# A minibinder against a head completion/stabilization protein

The target is a head completion/stabilization protein from Gammaproteobacteria. The site combines a helical surface of charged and aliphatic residues with a loop and a largely hydrophobic C-terminal strand.

Target sequence: MQFVGNKDEEYASVLPKTDIYPELAISEFQRVFHFLSDETEAGILHNATVARVTVNRELMETITPFKTLDALSMERFGETQTGTLLYKQAVFSLAANAIINNQLSMNATKEAADRQEAIQAKADHALVQYRRAIDLLLNGKETYFFAVV

Starting binder: DELEKIAEKFREKLYLVRPDDEKFEEIIKEMIEEVKDVDPDATVKIEYKDDNGNPGIRIIVYRN

Predicted structure:
Amino acid sequence: MQFVGNKDEEYASVLPKTDIYPELAISEFQRVFHFLSDETEAGILHNATVARVTVNRELMETITPFKTLDALSMERFGETQTGTLLYKQAVFSLAANAIINNQLSMNATKEAADRQEAIQAKADHALVQYRRAIDLLLNGKETYFFAVV
Amino acid sequence: DELEKIAEKFREKLYLVRPDDEKFEEIIKEMIEEVKDVDPDATVKIEYKDDNGNPGIRIIVYRN
């Protein structure tokens, strides 16, 4: 029985590709969110699976005319790799946000409150990354464009 | 550059609230103050909503 993940272990689990969406390797999650190395393979897999359901439902109406993420990506970005990257960013960032929020709910001391603020910032950043990726997939652009000229 | 760091900071703050949230206008005011602290001659132009009815806010900081 495993209570804490092994931060040196690369997990082999994957969420299989479908006709519409690419394969999601848990090892990629580990590399992107290294600060979550205490999470078990099962914990990451669960949260990524739930996140994928949410992201797929959000994209469903937009992808339907294109039939696949690759076709959507070609139309919006001129290449398939961009859509794959954004999709992985959306699913993994949402999963990371869920994992981090579980950590927040487990703390109750004054020292935990200070650490909770730092952890909340990481949860917020993951949420922002998820929202930006979704904006690009759904609309071809982010909601907030900033430029310094 | 300092202005670009301000822009990224406030982009993240804005993604955490909805555009109709009362905090939205407070965040915009704070951003303008921070921009002016770095470059008092800078101007900030804000354009709301695109023509297609999609949510879209363009914030352009003109340095002097």
């Amino acid at each position: 029985m495993q209570f804490v993940g092994n931060k040196d272990e690369e997990y082999a689990s994957v969420l299989p590709k479908t006709d519409i969406y690419p394969e999601l390797a848990i090892s990629e999650f580990q590399r992107v969110f290294h600060f979550l190395s205490d999470e078990t393979e099962a914990g990451i897999l669960h949260n990524a699976t739930v996140a994928r359901v949410t992201v797929n439902r959000e994209l469903m109406e937009t992808i339907t005319p294109f039939k696949t993420l690759d076709a959507l990506s070609m139309e919006r970005f001129g290449e398939t790799q961009t859509g794959t990257l954004l999709y992985k960013q959306a699913v993994f960032s949402l999963a990371a946000n869920a994992i981090i929020n579980n950590q927040l709910s487990m703390n109750a001391t004054k020292e935990a409150a200070d650490r909770q603020e730092a952890i909340q910032a990481k949860a917020d950043h993951a949420l922002v990354q998820y929202r930006r990726a979704i904006d690009l997939l759904l609309n071809g652009k982010e909601t907030y464009f900033f430029a310094v000229v | 550059d300092e202005l670009e760091k301000i822009a990224e900071k406030f982009r993240e703050k804005l993604y955490l609230v909805r555009p109709d949230d009362e905090k939205f206008e407070e965040i915009i005011k704070e951003m303008i103050e921070e921009v002016k602290d770095v470059d008092p001659d800078a101007t900030v132009k804000i354009e709301y909503k695109d023509d297609n009815g999609n949510p879209g806010i363009r914030i352009i900081v003109y340095r002097n």

The binder has 64 residues, so every residue numbered above 120 below belongs to the target. At the start, the binder's second strand pairs with the target's terminal strand, with backbone hydrogen bonds from Ile57, Ile59, Val61 and the adjoining Arg63. The binder's first helix covers target Tyr144, Phe146 and Val148 and reaches the target helix around Val128.

Nothing here is measured: the structures are computed, and every judgment of binding is inferred from them. Each design adds mutations to the best one so far, called the working design.

## E8K and R58K

E8K with R58K leaves predicted binding about the same. Binder Lys8 gives up the salt bridge that glutamate makes with target Arg132, while Lys58 rests against target Phe145 as arginine does, plausibly through its similar aliphatic stem. The salt bridge appears dispensable, and the starting sequence remains the working design.

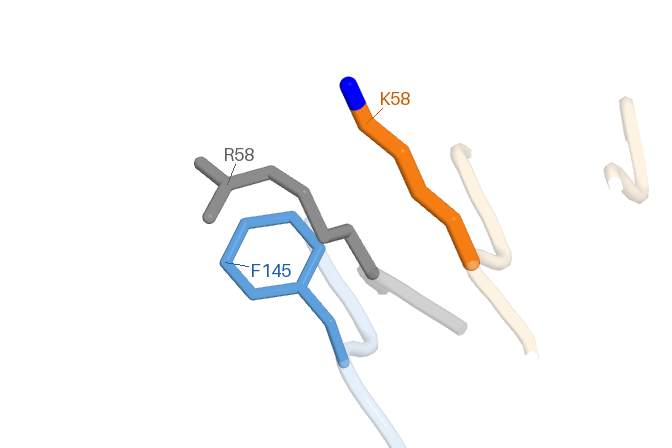
R58K beside target Phe145, with the old side chain in gray, the new one in orange and the target in blue. The close-ups each come from a single predicted structure, whose polar contacts are dashed; only those that persist from model to model count as bonds in the text.

## L3F, I59V and I60M

L3F, I59V and I60M together are expected to make little difference, and are not kept. Binder Phe3 still meets target Val148, and Met60 shifts its contact from target Val149 to Ala147. Val59, β-branched like isoleucine, preserves both the strand pairing and the contact with target Phe146.

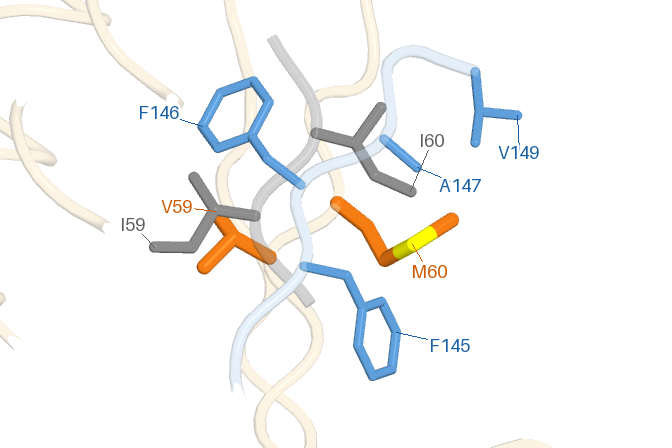
I59V and I60M with target Phe145, Phe146, Ala147 and Val149.

## D51E and G56S

The design with D51E and G56S is a better predicted binder. Binder Asp51 has no lasting partner, whereas the longer glutamate forms a salt bridge with target Lys141. Ser56 brushes target Lys141, Glu142 and Thr143, where glycine grazes only Thr143, and may also stiffen the strand.

Either mutation could account for the gain, which comes despite losing the Glu8 salt bridge and the hydrogen bond from binder Tyr15 to target Asp135. Both enter the working design.

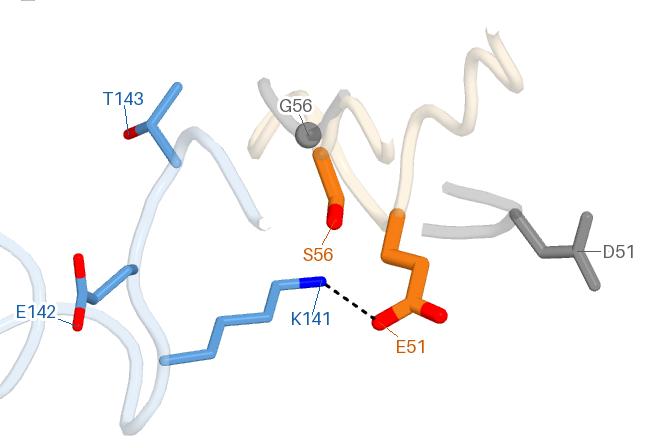
G56S and D51E near target Lys141, Glu142 and Thr143.

## I59V and Y62E

Predicted binding is essentially unchanged by I59V and Y62E, so neither is retained. Val59 again keeps its strand contacts, and binder Glu62 lies against target Val149 as tyrosine does. That contact does not seem to need a ring.

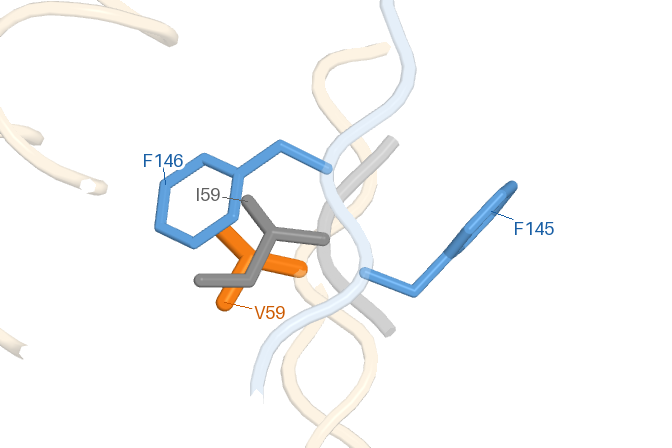
I59V beside target Phe145 and Phe146.

## E4R and E51G

Combining E4R with E51G is expected to hurt. Binder position 4 loses its packing against target Val148, and Gly51 has no side chain to pair with target Lys141. The hydrogen bond from binder Glu12 to target His125 also disappears. Tyr15 regains its bond to target Asp135, apparently without making up for these losses.

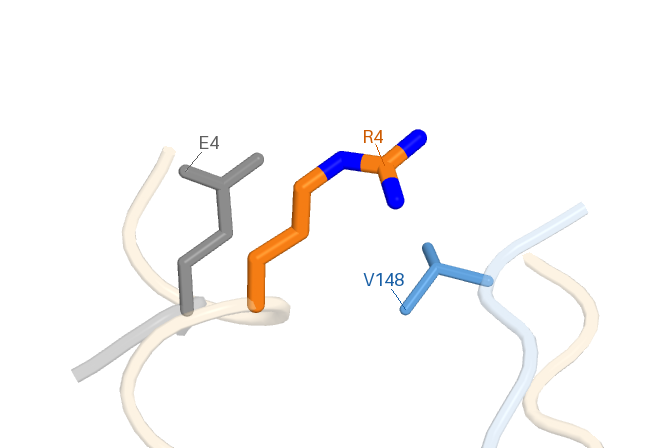
E4R near target Val148.

## L14I, I59A and I60A

L14I, I59A and I60A give a poorer predicted binder. In the working design, these positions contact target Tyr144, Phe146 and Val149, respectively. The variant cannot be placed reliably, so its contacts are unknown. Alanine offers less hydrophobic surface and favors strands less than isoleucine, which may undermine the pairing, though Ile14 could also contribute.

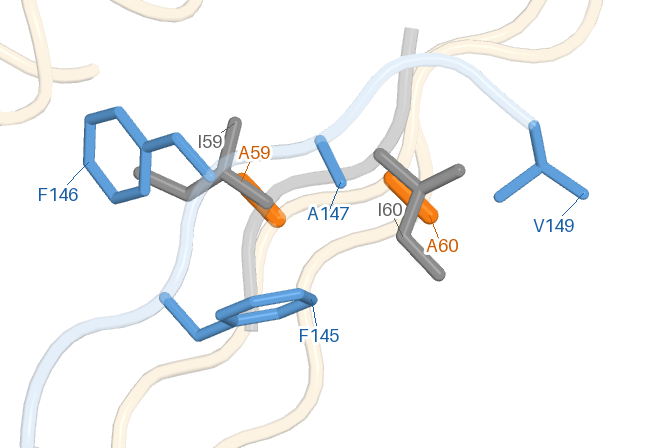
I59A and I60A with target Phe145, Phe146, Ala147 and Val149.

## I59V and Y62K

With I59V and Y62K, predicted binding holds level and the working design stands. Val59 behaves as before, and binder Lys62 keeps the contact with target Val149. Position 62 thus seems to accept an aromatic, acidic or basic side chain.

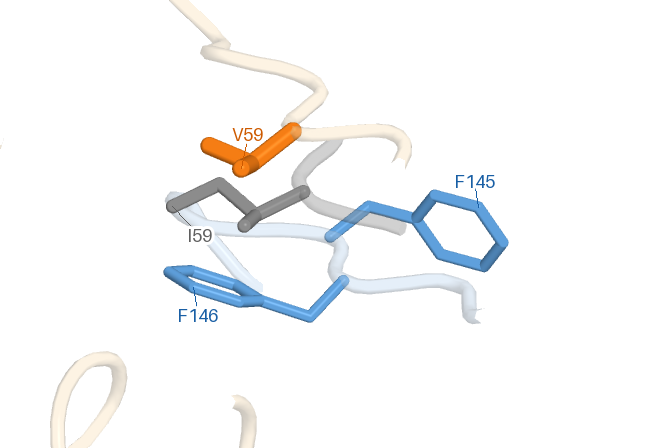
I59V next to target Phe145 and Phe146.

## L14Y and Y15K

Predicted binding is far weaker after L14Y and Y15K. In the working design, Leu14 meets target Tyr144, while Tyr15 lies against target Val128, Arg132 and Tyr144 and hydrogen-bonds to Glu142 and the nearby backbone. No dependable arrangement emerges for the variant. Lysine would remove a ring that spans helix and strand and bring positive charge near the target's arginines, although the new tyrosine may share the blame.

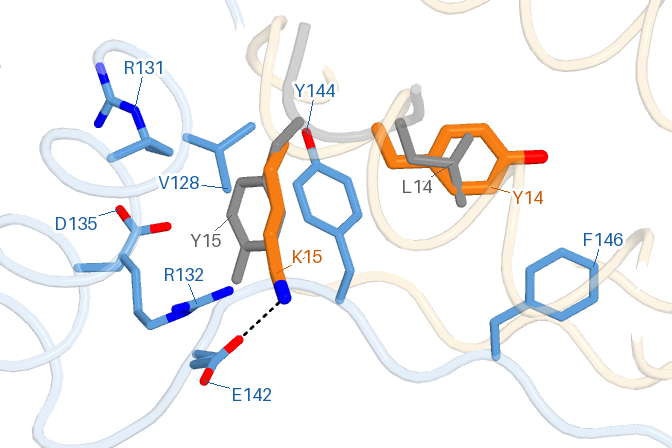
Y15K and L14Y among target Val128, Arg131, Arg132, Glu142 and Tyr144.

## A7L and L16Y

A7L with L16Y makes a much poorer predicted binder. Binder Ala7 normally sits against target Phe146, and Leu16 against Asp124, Leu127 and Val128 of the target helix. Both replacements are larger and may crowd these surfaces, but the modelled complex is too uncertain to show it.

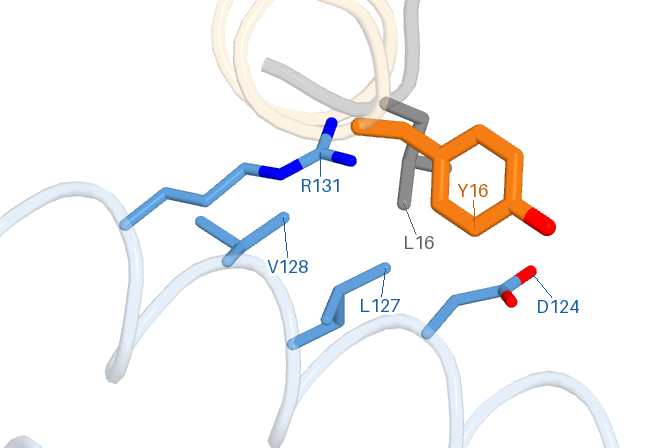
L16Y with target Asp124, Leu127, Val128 and Arg131.

## R11A and I59V

R11A and I59V weaken predicted binding. Binder Ala11 still touches target Phe146 and removes a positive charge near target Arg132, which might look helpful. Target Lys141 meanwhile switches its salt bridge from binder Glu51 to Asp50. Since earlier designs tolerate Val59, losing arginine is the likelier cause, though the contacts do not clearly explain why.

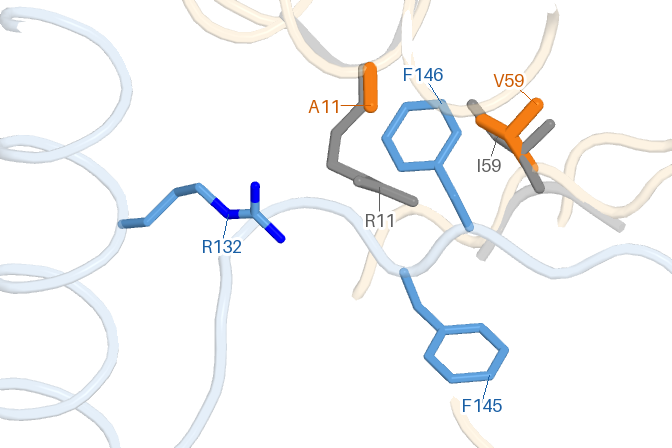
I59V and R11A with target Arg132, Phe145 and Phe146.

## L16I and I60K

The pair L16I and I60K is expected to hurt. Binder Ile16 keeps target Asp124 and Val128 but loses Leu127, and Lys60 only skims the target strand where isoleucine packs against Val149. Looser hydrophobic contact at either position could explain the result.

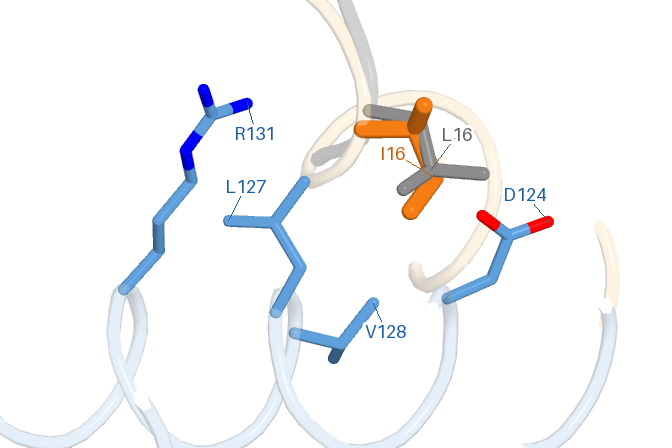
L16I beside target Asp124, Leu127, Val128 and Arg131.

## I59M and V61R

A poorer predicted binder results from I59M and V61R. The original binder residues form the middle of the strand pairing, with their side chains on target Phe146 and Val148. The variant's placement is unresolved, but both mutations remove strand-favoring β-branching, and arginine would bring charge to a nonpolar patch.

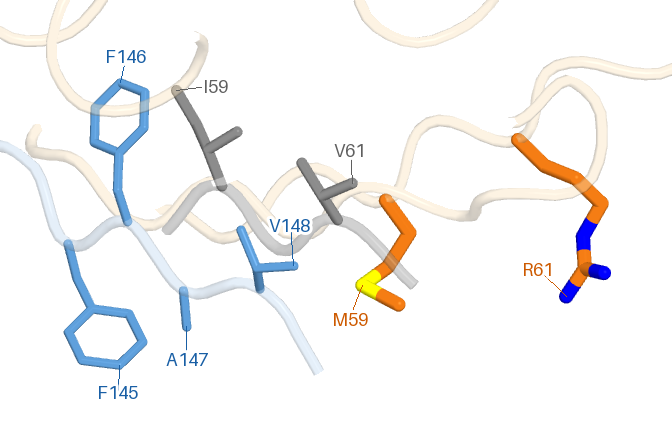
I59M and V61R, overlaid on the working design's position, with target Phe145 through Val148.

## E4M, E51A and N54Y

With E4M, E51A and N54Y, predicted binding is weaker. In the working design, Glu4 contacts target Val148, Glu51 pairs with target Lys141, and Asn54 rests on target Asn139. The new contacts cannot be read with confidence, though alanine cannot make a salt bridge. Positions 4 and 51 again change together, so their effects remain entangled.

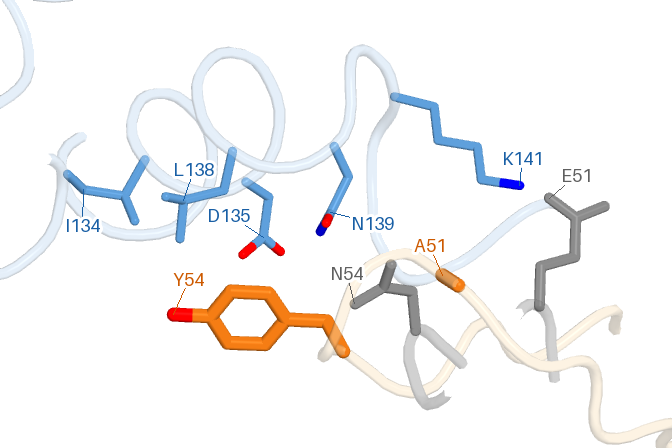
N54Y and E51A near target Asp135, Leu138, Asn139 and Lys141.

## A7L, E12F and L16H

A7L, E12F and L16H are expected to hurt greatly, and yield no trustworthy complex. Binder Phe12 cannot reproduce glutamate's hydrogen bond to target His125, and His16 is more polar than the leucine that covers target Leu127 and Val128. Leu7 may crowd target Phe146, but once more it is accompanied by a change at position 16.

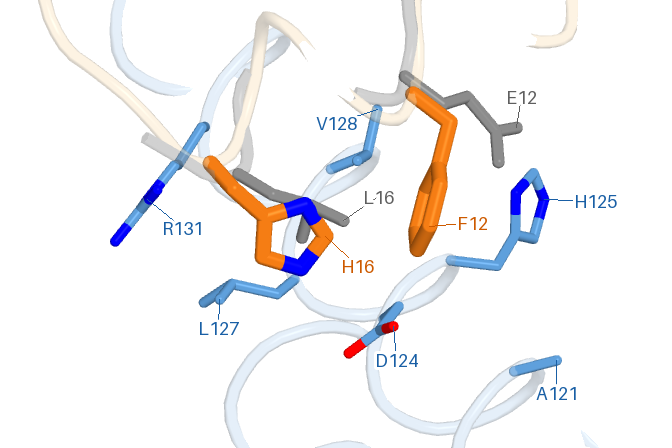
L16H and E12F, overlaid on the working design's position, with target Asp124, His125, Leu127 and Val128.

## L3W, L14F and S56T

L3W, L14F and S56T produce a far better predicted binder. Binder Trp3 and Phe14 keep the leucines' partners, target Val148 and Tyr144, but offer broader, aromatic surfaces. Thr56, well suited to a strand, settles against target Thr143, which serine only brushes.

The first helix also adjusts. Binder Ile6 reaches target Phe146, Ala7 gains a backbone hydrogen bond to target Tyr144, and Arg11 moves its packing from Phe146 to Tyr144. Glu4 loses its contact with target Val148, and Glu12 its bond to target His125. No single mutation can be credited, and all three join the working design.

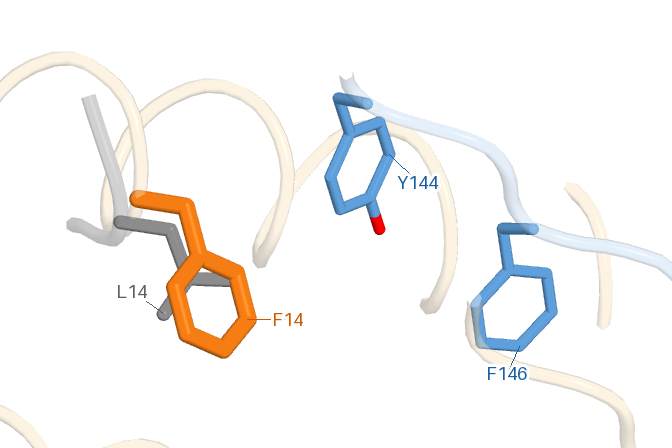
L14F beside target Tyr144 and Phe146.

## R11K, K29L and V44I

Predicted binding is weaker with R11K, K29L and V44I. Binder Lys11 retains arginine's salt bridge to target Glu142 and its contact with Tyr144, but lacks its backbone hydrogen bond to that tyrosine. Positions 29 and 44 have no persistent target contact before or after, so any effect of theirs probably acts through the binder's fold.

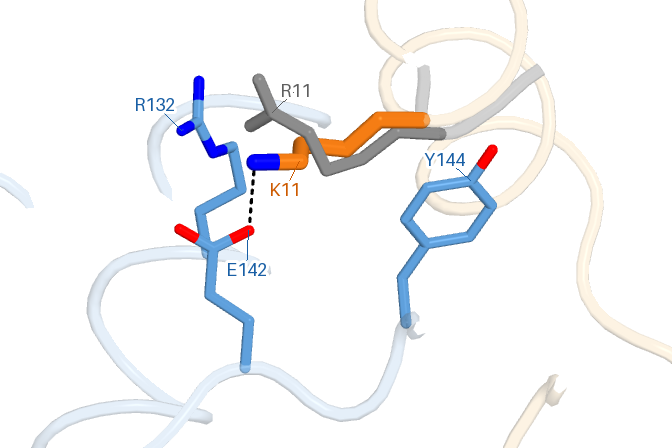
R11K with target Arg132, Glu142 and Tyr144.

## F14L and L16V

F14L with L16V is expected to hurt substantially. Binder Leu14 still meets target Tyr144, but the shorter Val16 no longer reaches target Val128. The contacts recently gained by Ile6, Ala7 and Arg11 vanish as others form, including binder Phe10 against target Phe146. Phe14 may therefore help seat the helix, although its role cannot be separated from that of Leu16.

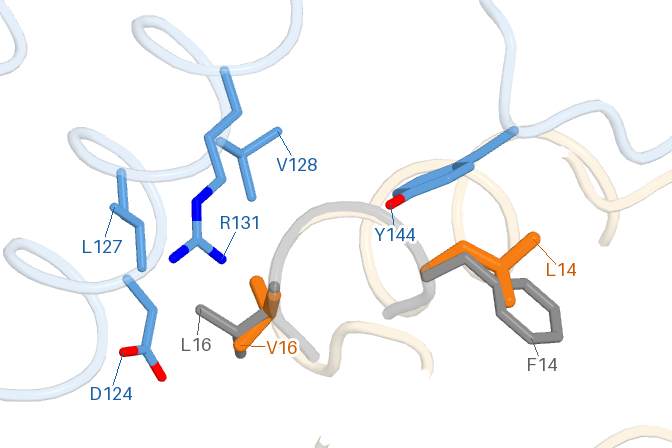
L16V and F14L with target Asp124, Val128, Arg131 and Tyr144.

## R11K, L16I and I57L

The design carrying R11K, L16I and I57L is a much poorer predicted binder. Binder Lys11 again lacks the backbone hydrogen bond to target Tyr144, Ile16 loses the one to target Arg131, and Tyr15 stops packing against target Asp135. Leu57 preserves its strand contacts, which points tentatively to the helix mutations.

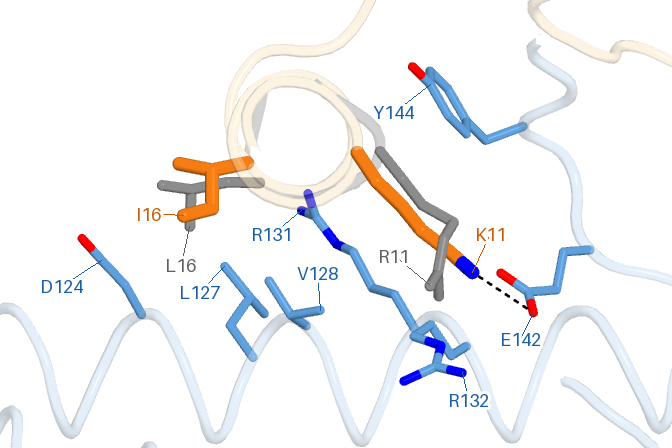
L16I and R11K among target Asp124, Val128, Arg131, Glu142 and Tyr144.

## I57L and I59V

Predicted binding is stronger with I57L and I59V, and both are kept. The backbone pairing persists and binder Leu57 still lies against target Tyr144, while position 59 lets go of Tyr144 and keeps Phe146. The contacts do not explain the gain, though a subtly easier fit around these rings is possible. The result also suggests that Leu57 is not the main liability in the preceding design.

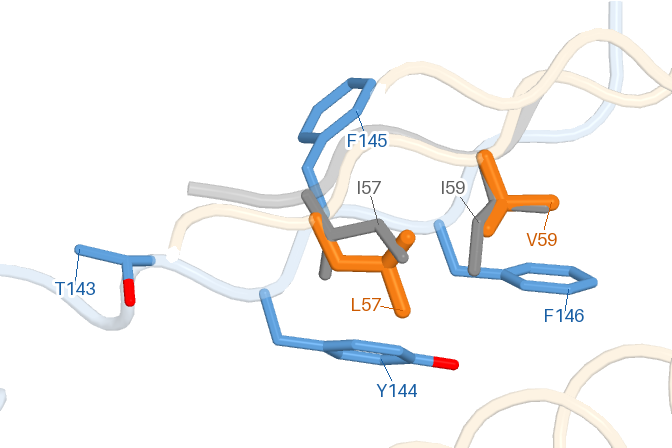
I59V and I57L with target Thr143, Tyr144, Phe145 and Phe146.

## The resulting design

This last working design is the best overall and a far better predicted binder than the start, with a confidently modelled interface. It differs from the starting sequence by L3W, L14F, D51E, G56T, I57L and I59V.

Final binder: DEWEKIAEKFREKFYLVRPDDEKFEEIIKEMIEEVKDVDPDATVKIEYKDENGNPTLRVIVYRN

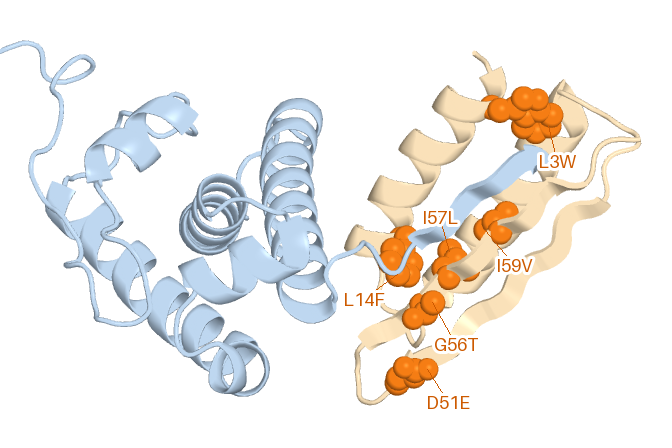
The whole final complex, with the target in pale blue, the binder in pale orange and the side chains that differ from the start as orange spheres.

## What the target wants from a binder

The predictions favor a binder strand that pairs with target Thr143 through Val149. Medium-sized aliphatic side chains suit it: binder Leu57, Val59 and Val61 cover target Tyr144, Phe146 and Val148, with Thr56 against Thr143. Designs with alanines at 59 and 60, lysine at 60 or arginine at 61 fare worse, whereas position 62 tolerates either charge. Glutamate is favored at 51, although its salt bridge to target Lys141 is absent from the final model.

Along the binder's first helix, the predictions favor tryptophan at 3, phenylalanine at 14 and a small residue at 7. Arg11 supplies a salt bridge to target Glu142, Tyr15 combines ring packing with hydrogen bonds to target Asp135 and Glu142, and Leu16 fits against target Asp124 and Val128.

Every design that replaces binder Ala7, Arg11, Tyr15 or Leu16 is a poorer predicted binder, even with exchanges as mild as lysine for arginine or isoleucine for leucine. Because these mutations always come with others, the evidence on each is indirect, but the predictions favor leaving those residues in place.